# Editing a nanobody against a Rap1a domain protein

A single tryptophan sat on a helix at the binding site, a turn away from a lysine and an arginine. It belonged to the target, a Rap1a immunity protein domain-containing protein from Bradyrhizobium sp., and the binder facing it was a 124-residue nanobody. Every structure and outcome here was computed rather than measured.

Target sequence: MIKSPGIAIIASITMLPGGLPASDANAQALTVEQFQHPKGERDLNYNKSYLEGIRDGLIAYNMSVEDRLFCLGGMPPLLTFEQASDTLLKWARKRKGDAAGLPLGLALLYSLKESFPCKSPPR

Starting nanobody: QVQLQESGGGLVQAGGSLRLSCAASGRTLSIAAMGWFRQAPGKEREFVAAIEWYVDKSYDADSVKGRFAISRDNAKNTVYLQMNSLKPEDTAVYYCAADLSVRFSTAPEKYAYWGQGTQVTVSS

This is the structural model for those sequences.
Amino acid sequence: MIKSPGIAIIASITMLPGGLPASDANAQALTVEQFQHPKGERDLNYNKSYLEGIRDGLIAYNMSVEDRLFCLGGMPPLLTFEQASDTLLKWARKRKGDAAGLPLGLALLYSLKESFPCKSPPR
Amino acid sequence: QVQLQESGGGLVQAGGSLRLSCAASGRTLSIAAMGWFRQAPGKEREFVAAIEWYVDKSYDADSVKGRFAISRDNAKNTVYLQMNSLKPEDTAVYYCAADLSVRFSTAPEKYAYWGQGTQVTVSS
């Protein structure tokens, strides 16, 4: 137990163990800019899994609502990693850096809305 | 928190043109769409035009179709309303508004942030 220099030990513990800065981006969503600029194989694998996860979540949500945000063909609606990545990267290049800070999930959603718009039925 | 500042209103003769601008500041990455509403005396605020911020899509009310054009400059966080062939019934206070929802709406209650309004007066 810490009768003596508990203050010094406590101060060290509060600085070191699990003591990442409060602004640690690791707790934040991956951004468009981070996805565009991987720093080696580890980033490439992480980015792929990340994009596949948000793709699957967005498709599941979009199927659960009557007023869809984007309209993929087929049943079930599917996108490969390559299709999702290409759609996102084309969209990002058109934005010329204006979307660099967007969370990847929002960017993928906007890119799907633009590339796969829903058409109103004839009326 | 988003702040909107309008400019470009004024007095113009029927058949004339005006260009309204609205500059957004603050947490602008949160903006999903920006648009314009107007309110004439004794009337409810009505939708005029809007543009999605990160999708190439815009919308306009039937009453202004073919006469008004909305556009954006993402680098300046600014939306523009080009108003041509102005009529006396276009006289109103024009309000800029920002929508944070990825689901587009023309309902004023869905817009989270509003400008102060700029008067447009079209004389006959």

Numbering runs sequentially along each chain, without an antibody scheme. In the starting model, the nanobody's CDR2 loop met that tryptophan, W91, along with the target's K94, R95, Y110, K113 and E114. CDR3 reached target residues including D67, L69 and L109. Each design was built on the current lead, the best so far, beginning with this nanobody.

## Design 1: E52Y and V102W

The binder's E52, in CDR2, formed a salt bridge with target K113. Its V102, in CDR3, rested against target L69, L109 and Y110 and made a backbone hydrogen bond to K113. Both became large aromatics.

Put simply, the pair made the nanobody stick far less tightly in the prediction. No reliable binding arrangement emerged. Lost charge pairing and crowding were both plausible causes.

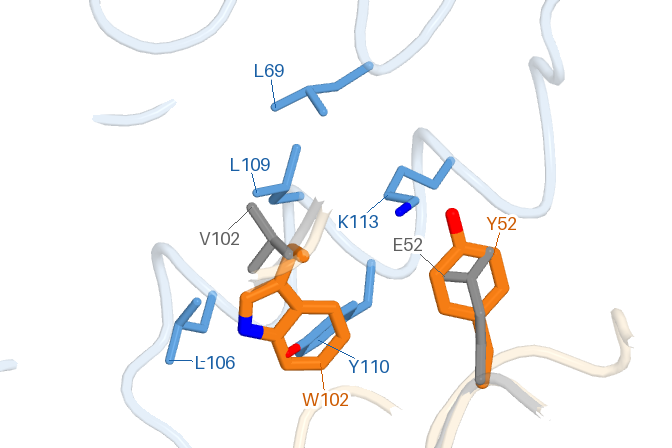
E52Y and V102W overlaid on the earlier pose, with old side chains in gray, new ones in orange, and target L69, L109, Y110 and K113 in blue. These views use one predicted model apiece and draw its polar contacts as dashes; the text follows the consensus of the predictions, so the two can differ.

## Design 2: W53R

The binder's W53, in CDR2, had no consistent contact with the target and was replaced with arginine.

The computed verdict was a severely impaired binder, with no dependable pose. The contacts did not explain this, though the tryptophan may have supported the shape of its loop.

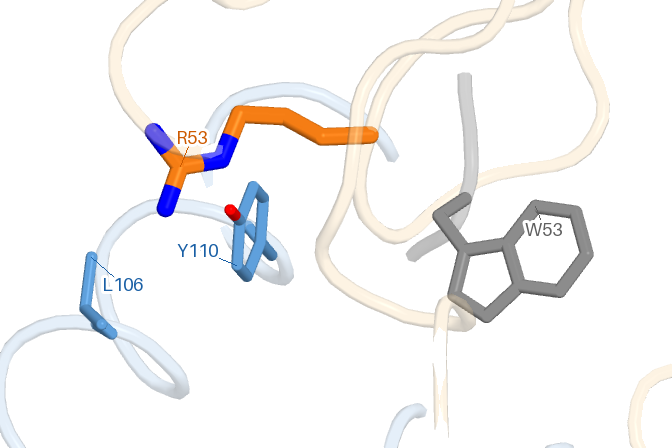
W53R overlaid on the earlier pose, near target L106 and Y110.

## Design 3: L29M

In CDR1, the binder's L29 lay against target G101 and L102. Methionine put a more flexible hydrophobic chain there.

The predicted result for binding was rough parity with the current lead, which stayed in place. M29 touched the same residues, suggesting that either side chain suited this patch.

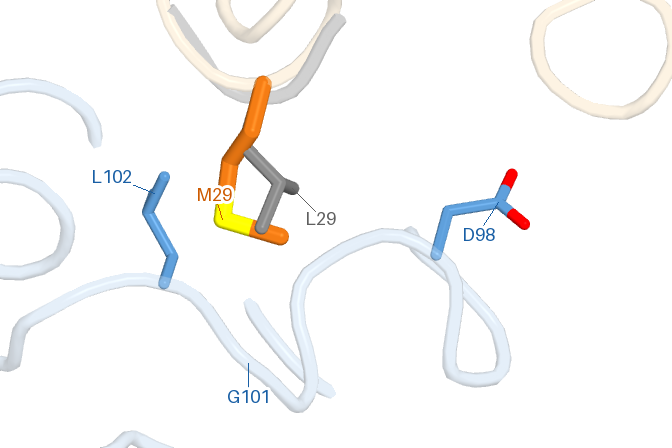
L29M beside target D98, G101 and L102.

## Design 4: D56R and R103F

The binder's D56, in CDR2, formed salt bridges with target K94 and R95. It also touched target E114 and made a backbone hydrogen bond to it, despite their shared charge. In CDR3, R103 leaned on target L69 and held target D67 through a salt bridge and a hydrogen bond to its backbone.

Compared with the current lead, D56R with R103F was predicted to reduce affinity sharply. The nanobody could not be placed with confidence. Both substitutions removed a complementary charge, and D56R would also have set positive against positive, so either could have been responsible.

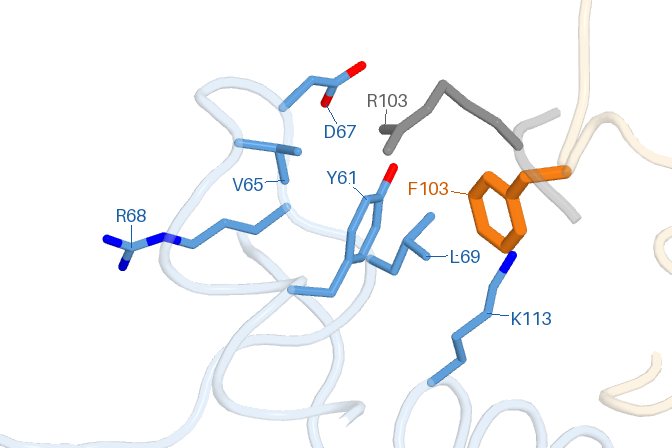
R103F overlaid on the earlier pose, near target Y61, D67 and L69.

## Design 5: V55Y and V102Y

Two binder valines became tyrosines. V55, in CDR2, had nestled against target Y110, K113 and E114, and V102 against target L69, L109 and Y110.

Predicted affinity after these substitutions was greatly reduced, and no convincing complex formed. One or both spaces were probably too tight for an aromatic ring.

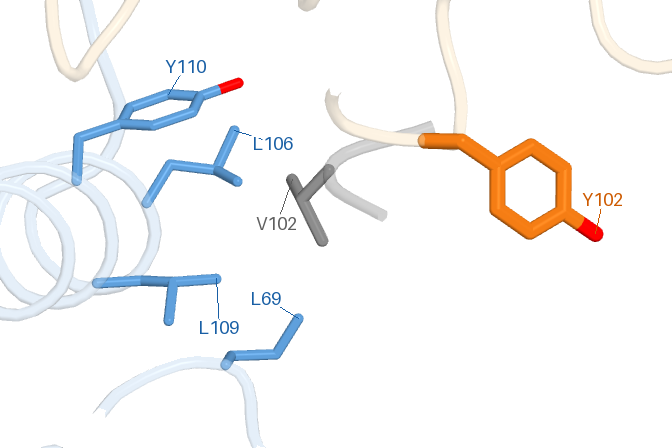
V102Y overlaid on the earlier pose, among target L69, L106, L109 and Y110.

## Design 6: E52Q

The binder's E52, the salt bridge partner of target K113, became glutamine, which has a similar shape but no charge.

In short, E52Q was expected to make the nanobody hold on far less tightly. The model offered no trustworthy pose. A side chain that took up glutamate's room without balancing the lysine's charge may have been a poor fit.

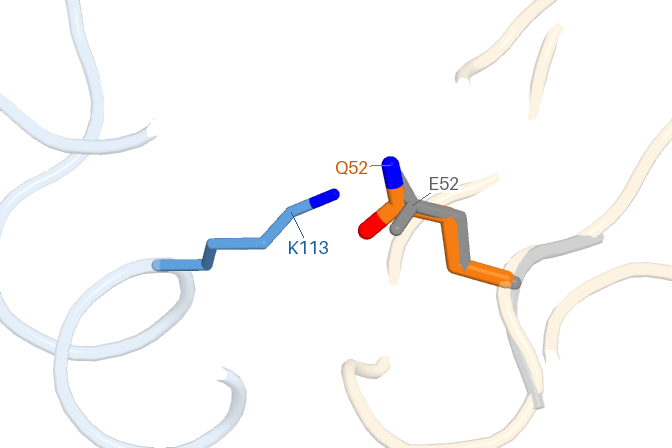
E52Q overlaid on the earlier pose, beside target K113.

## Design 7: E52G and D99L

Here the binder's E52 lost the whole side chain that paired with target K113. Its D99, a CDR3 residue without a lasting target contact, became leucine.

The modelled verdict was a roughly equivalent binder, and the current lead was retained. Neither new residue engaged the target steadily, but the binder's R103 gained a hydrogen bond to target Y61. The salt bridge was apparently dispensable in this setting, either because glycine was easier to accommodate than glutamine or because D99L compensated.

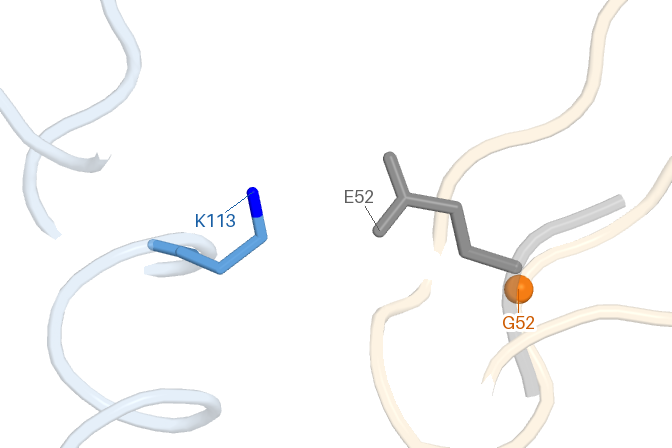
E52G beside target K113.

## Design 8: I31L and Y54F

The binder's I31, in CDR1, only grazed target Y110. Its Y54, in CDR2, sat among target W91, A99, L102 and Y110, with backbone hydrogen bonds to W91 and R95. They became leucine and phenylalanine, respectively.

The result for predicted binding was a loss relative to the current lead. Yet both positions kept their contacts, and the binder's N74 gained a hydrogen bond to target D98. The contacts left the loss unexplained.

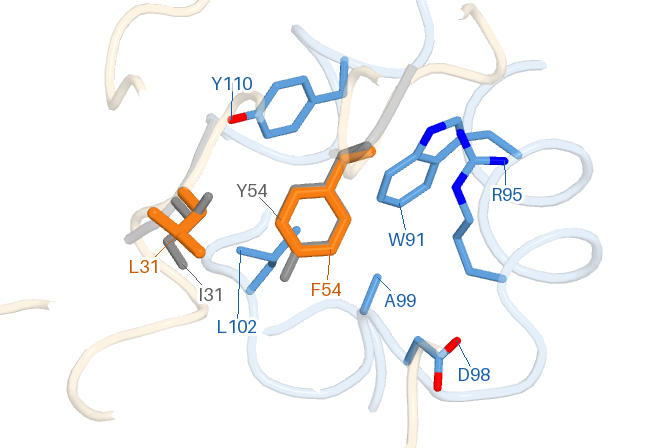
I31L and Y54F with target W91, R95, A99, L102 and Y110.

## Design 9: D56Y

Tyrosine replaced the binder's D56, the acid that bridged target K94 and R95.

Against the current lead, D56Y was predicted to lower affinity by a wide margin, leaving no well-defined pose. This single substitution suggested that the two basic residues favored a small, negative partner over a bulky, neutral ring.

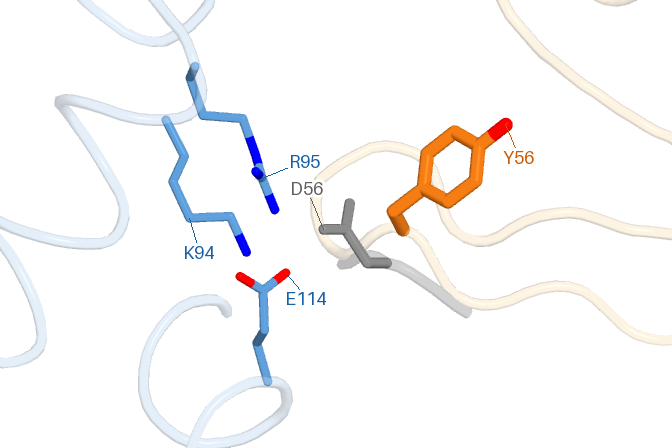
D56Y overlaid on the earlier pose, near target K94, R95 and E114.

## Design 10: D99L

The binder's D99, which had no regular partner on the target, again became leucine, this time with E52 intact.

Computed affinity after D99L was improved, and this design became the current lead. L99 made no steady contact either, but the hydrogen bond from binder R103 to target Y61 reappeared, so the leucine may have acted by settling CDR3. In hindsight, E52G had probably cancelled this benefit in design 7.

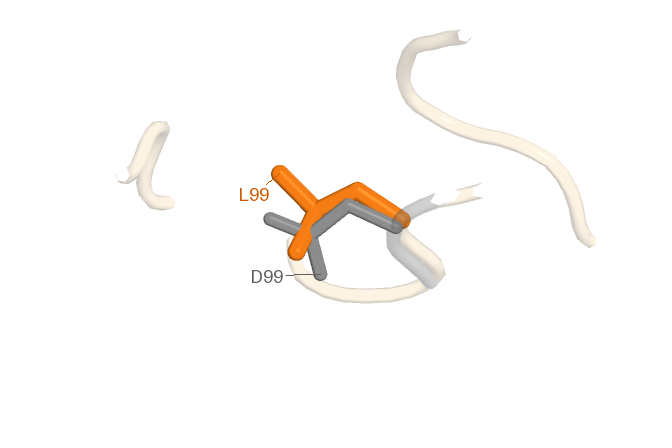
D99L, with no target residue close enough to be drawn.

## Design 11: F104L

The binder's F104, in CDR3, had no stable hold on the target and was trimmed to leucine.

Simply put, F104L made the modelled nanobody stick more tightly, and it joined D99L in the current lead. L104 settled against P122 in the target's tail. The smaller, branched side chain probably fitted the proline ring more easily.

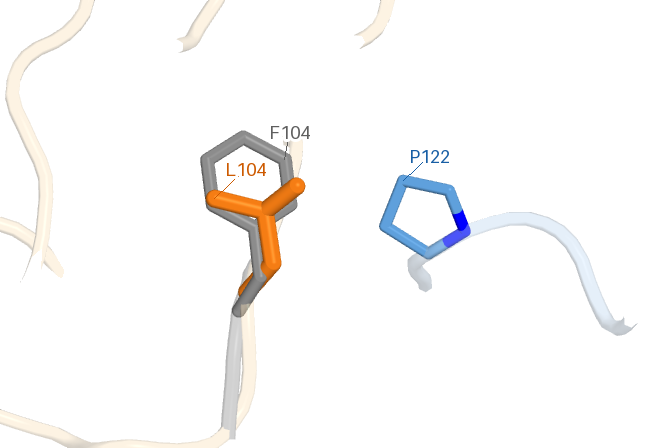
F104L beside target P122.

## Design 12: Y54F and K57S

The binder's Y54, lodged among target W91, A99, L102 and Y110, again lost its hydroxyl. Nearby in CDR2, K57, which just brushed target C118, became serine.

The predicted verdict was an improved binder, and both substitutions were carried forward. F54 kept the tyrosine's contacts, while S57 had no persistent ones. Removing a positive charge near a lysine- and arginine-rich site may have helped, but neither substitution was tested alone.

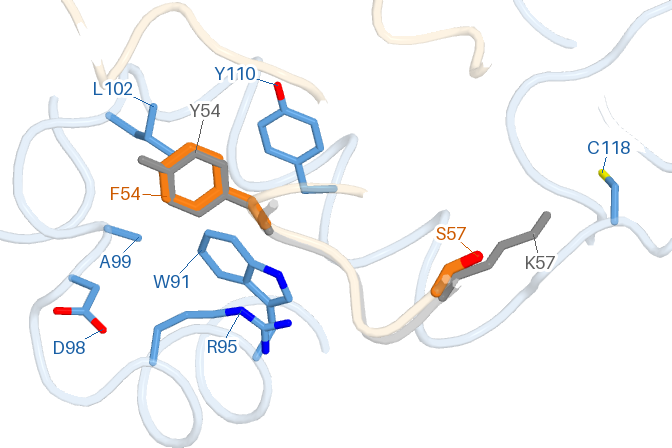
Y54F and K57S with target W91, R95, L102, Y110 and C118.

## Design 13: V55E

Glutamate replaced the binder's V55, which lay against target Y110, K113 and E114.

For computed binding, the result was a loss relative to the current lead. E55 formed a salt bridge with target K113, but the binder's E52 lost its own. Hydrogen bonds from binder S105 and T106 to the backbone of target R123 also disappeared. The new acid seemingly competed for a lysine that already had a partner.

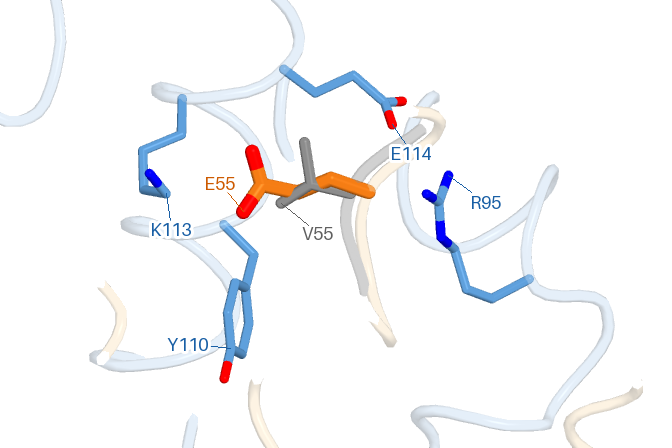
V55E among target R95, Y110, K113 and E114.

## Design 14: L29F and D56L

The binder's L29, resting on target G101 and L102, became phenylalanine. Its D56, paired with target K94 and R95, became leucine.

Compared with the current lead, the pair was predicted to reduce affinity. F29 no longer touched the target consistently, and L56 kept its contact and backbone hydrogen bond with target E114 but had no salt bridges. Either loss could have mattered, and the second echoed the earlier substitutions of D56.

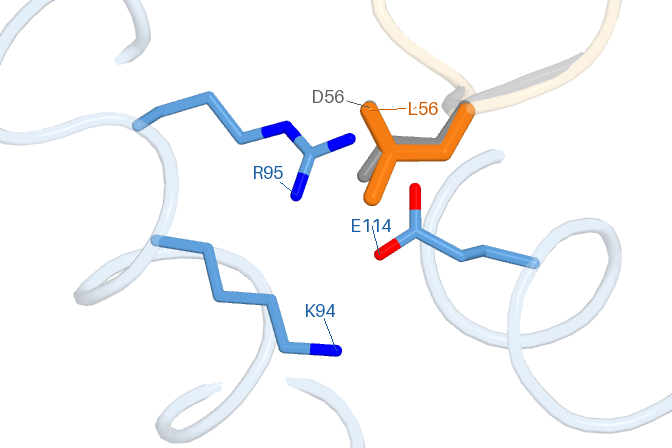
D56L beside target K94, R95 and E114.

## Design 15: F54Y and A112S

The binder's F54, in the pocket beside target W91, returned to tyrosine. Its A112, a CDR3 residue with no sustained target contact, became serine.

Expected affinity afterward was essentially unchanged, so the current lead stood. Y54 made the same contacts as F54, although binder L29 slipped off target G101 and L102. Either ring seemed acceptable, hinting that the accompanying substitutions mattered in designs 8 and 12, without proving it.

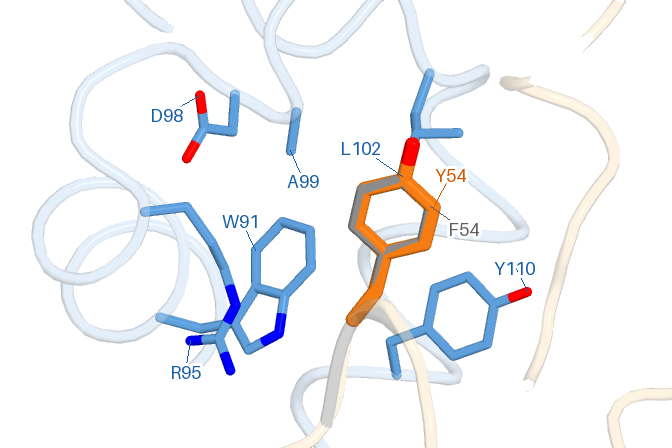
F54Y among target W91, R95, A99, L102 and Y110.

## Design 16: R103G

By now the binder's R103 engaged target Y61, D67 and L69. Glycine removed its entire side chain.

In plain terms, R103G was predicted to loosen the nanobody's grip. G103 only skimmed target K113, and binder V102 traded its backbone hydrogen bond to that lysine for simple packing. Losing arginine's charge and hydrogen bonds was the likely cause, perhaps along with a floppier loop.

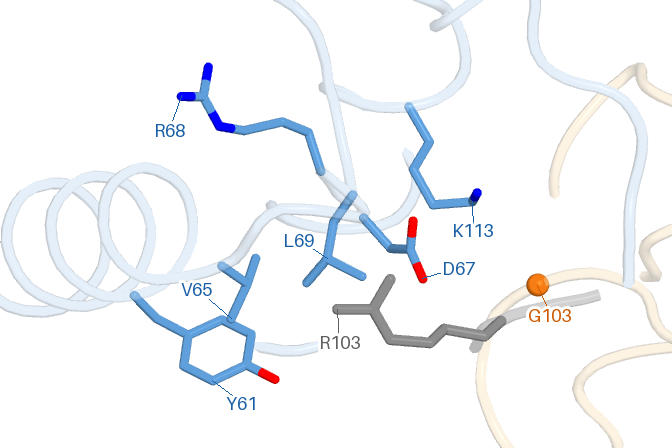
R103G with target Y61, D67, L69 and K113.

## Design 17: Y59W

The binder's Y59, in CDR2, lay against target P121 and P122 and was enlarged to tryptophan.

The computed verdict was a comparable binder, and the substitution was not kept. W59 touched the same prolines. Prolines pair well with aromatic faces, and tyrosine's was apparently large enough.

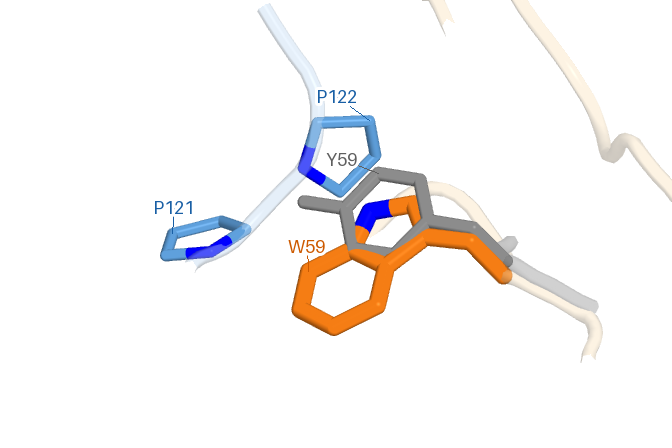
Y59W beside target P121 and P122.

## The final design: Y54F, K57S, D99L and F104L

Design 12 was the best overall. It was predicted to bind far better than the starting nanobody, with a confidently modelled interface.

Final sequence: QVQLQESGGGLVQAGGSLRLSCAASGRTLSIAAMGWFRQAPGKEREFVAAIEWFVDSSYDADSVKGRFAISRDNAKNTVYLQMNSLKPEDTAVYYCAALLSVRLSTAPEKYAYWGQGTQVTVSS

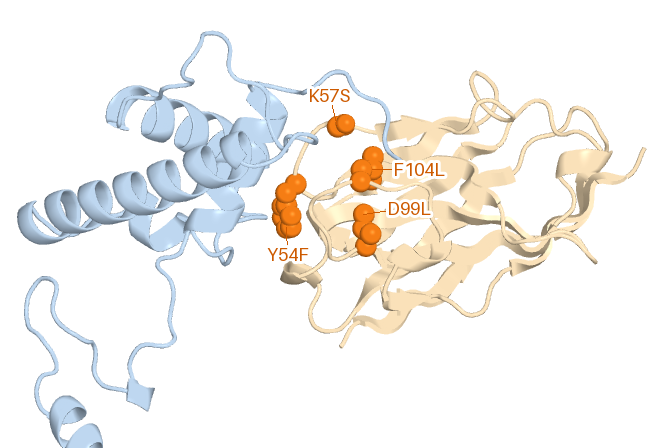
The final complex, with the target in pale blue, the binder in pale orange, and the Y54F, K57S, D99L and F104L side chains as orange spheres.

## What this target wants from a binder

The predictions favored matched charges around a snug hydrophobic center. On the binder, that meant acids at 52 and 56, the first facing target K113 and the second K94 and R95, plus arginine at 103 for target D67 and Y61. The center was served by phenylalanine or tyrosine at binder position 54, against target W91, and compact valines at 55 and 102, against target Y110.

At the edges, the models favored leucine or methionine at binder position 29, and an aromatic at 59 with leucine at 104 for the target's tail prolines. Binder S105 and T106 held the backbone of target R123. Leucine at binder position 99 and tryptophan at 53 were preferred even without steady contacts, possibly as loop supports.

The predictions argued against removing the paired charges, adding a rival acid at binder position 55, or putting arginine at 53. Large aromatics at 55 and 102 also looked risky, though they were tried only in combination.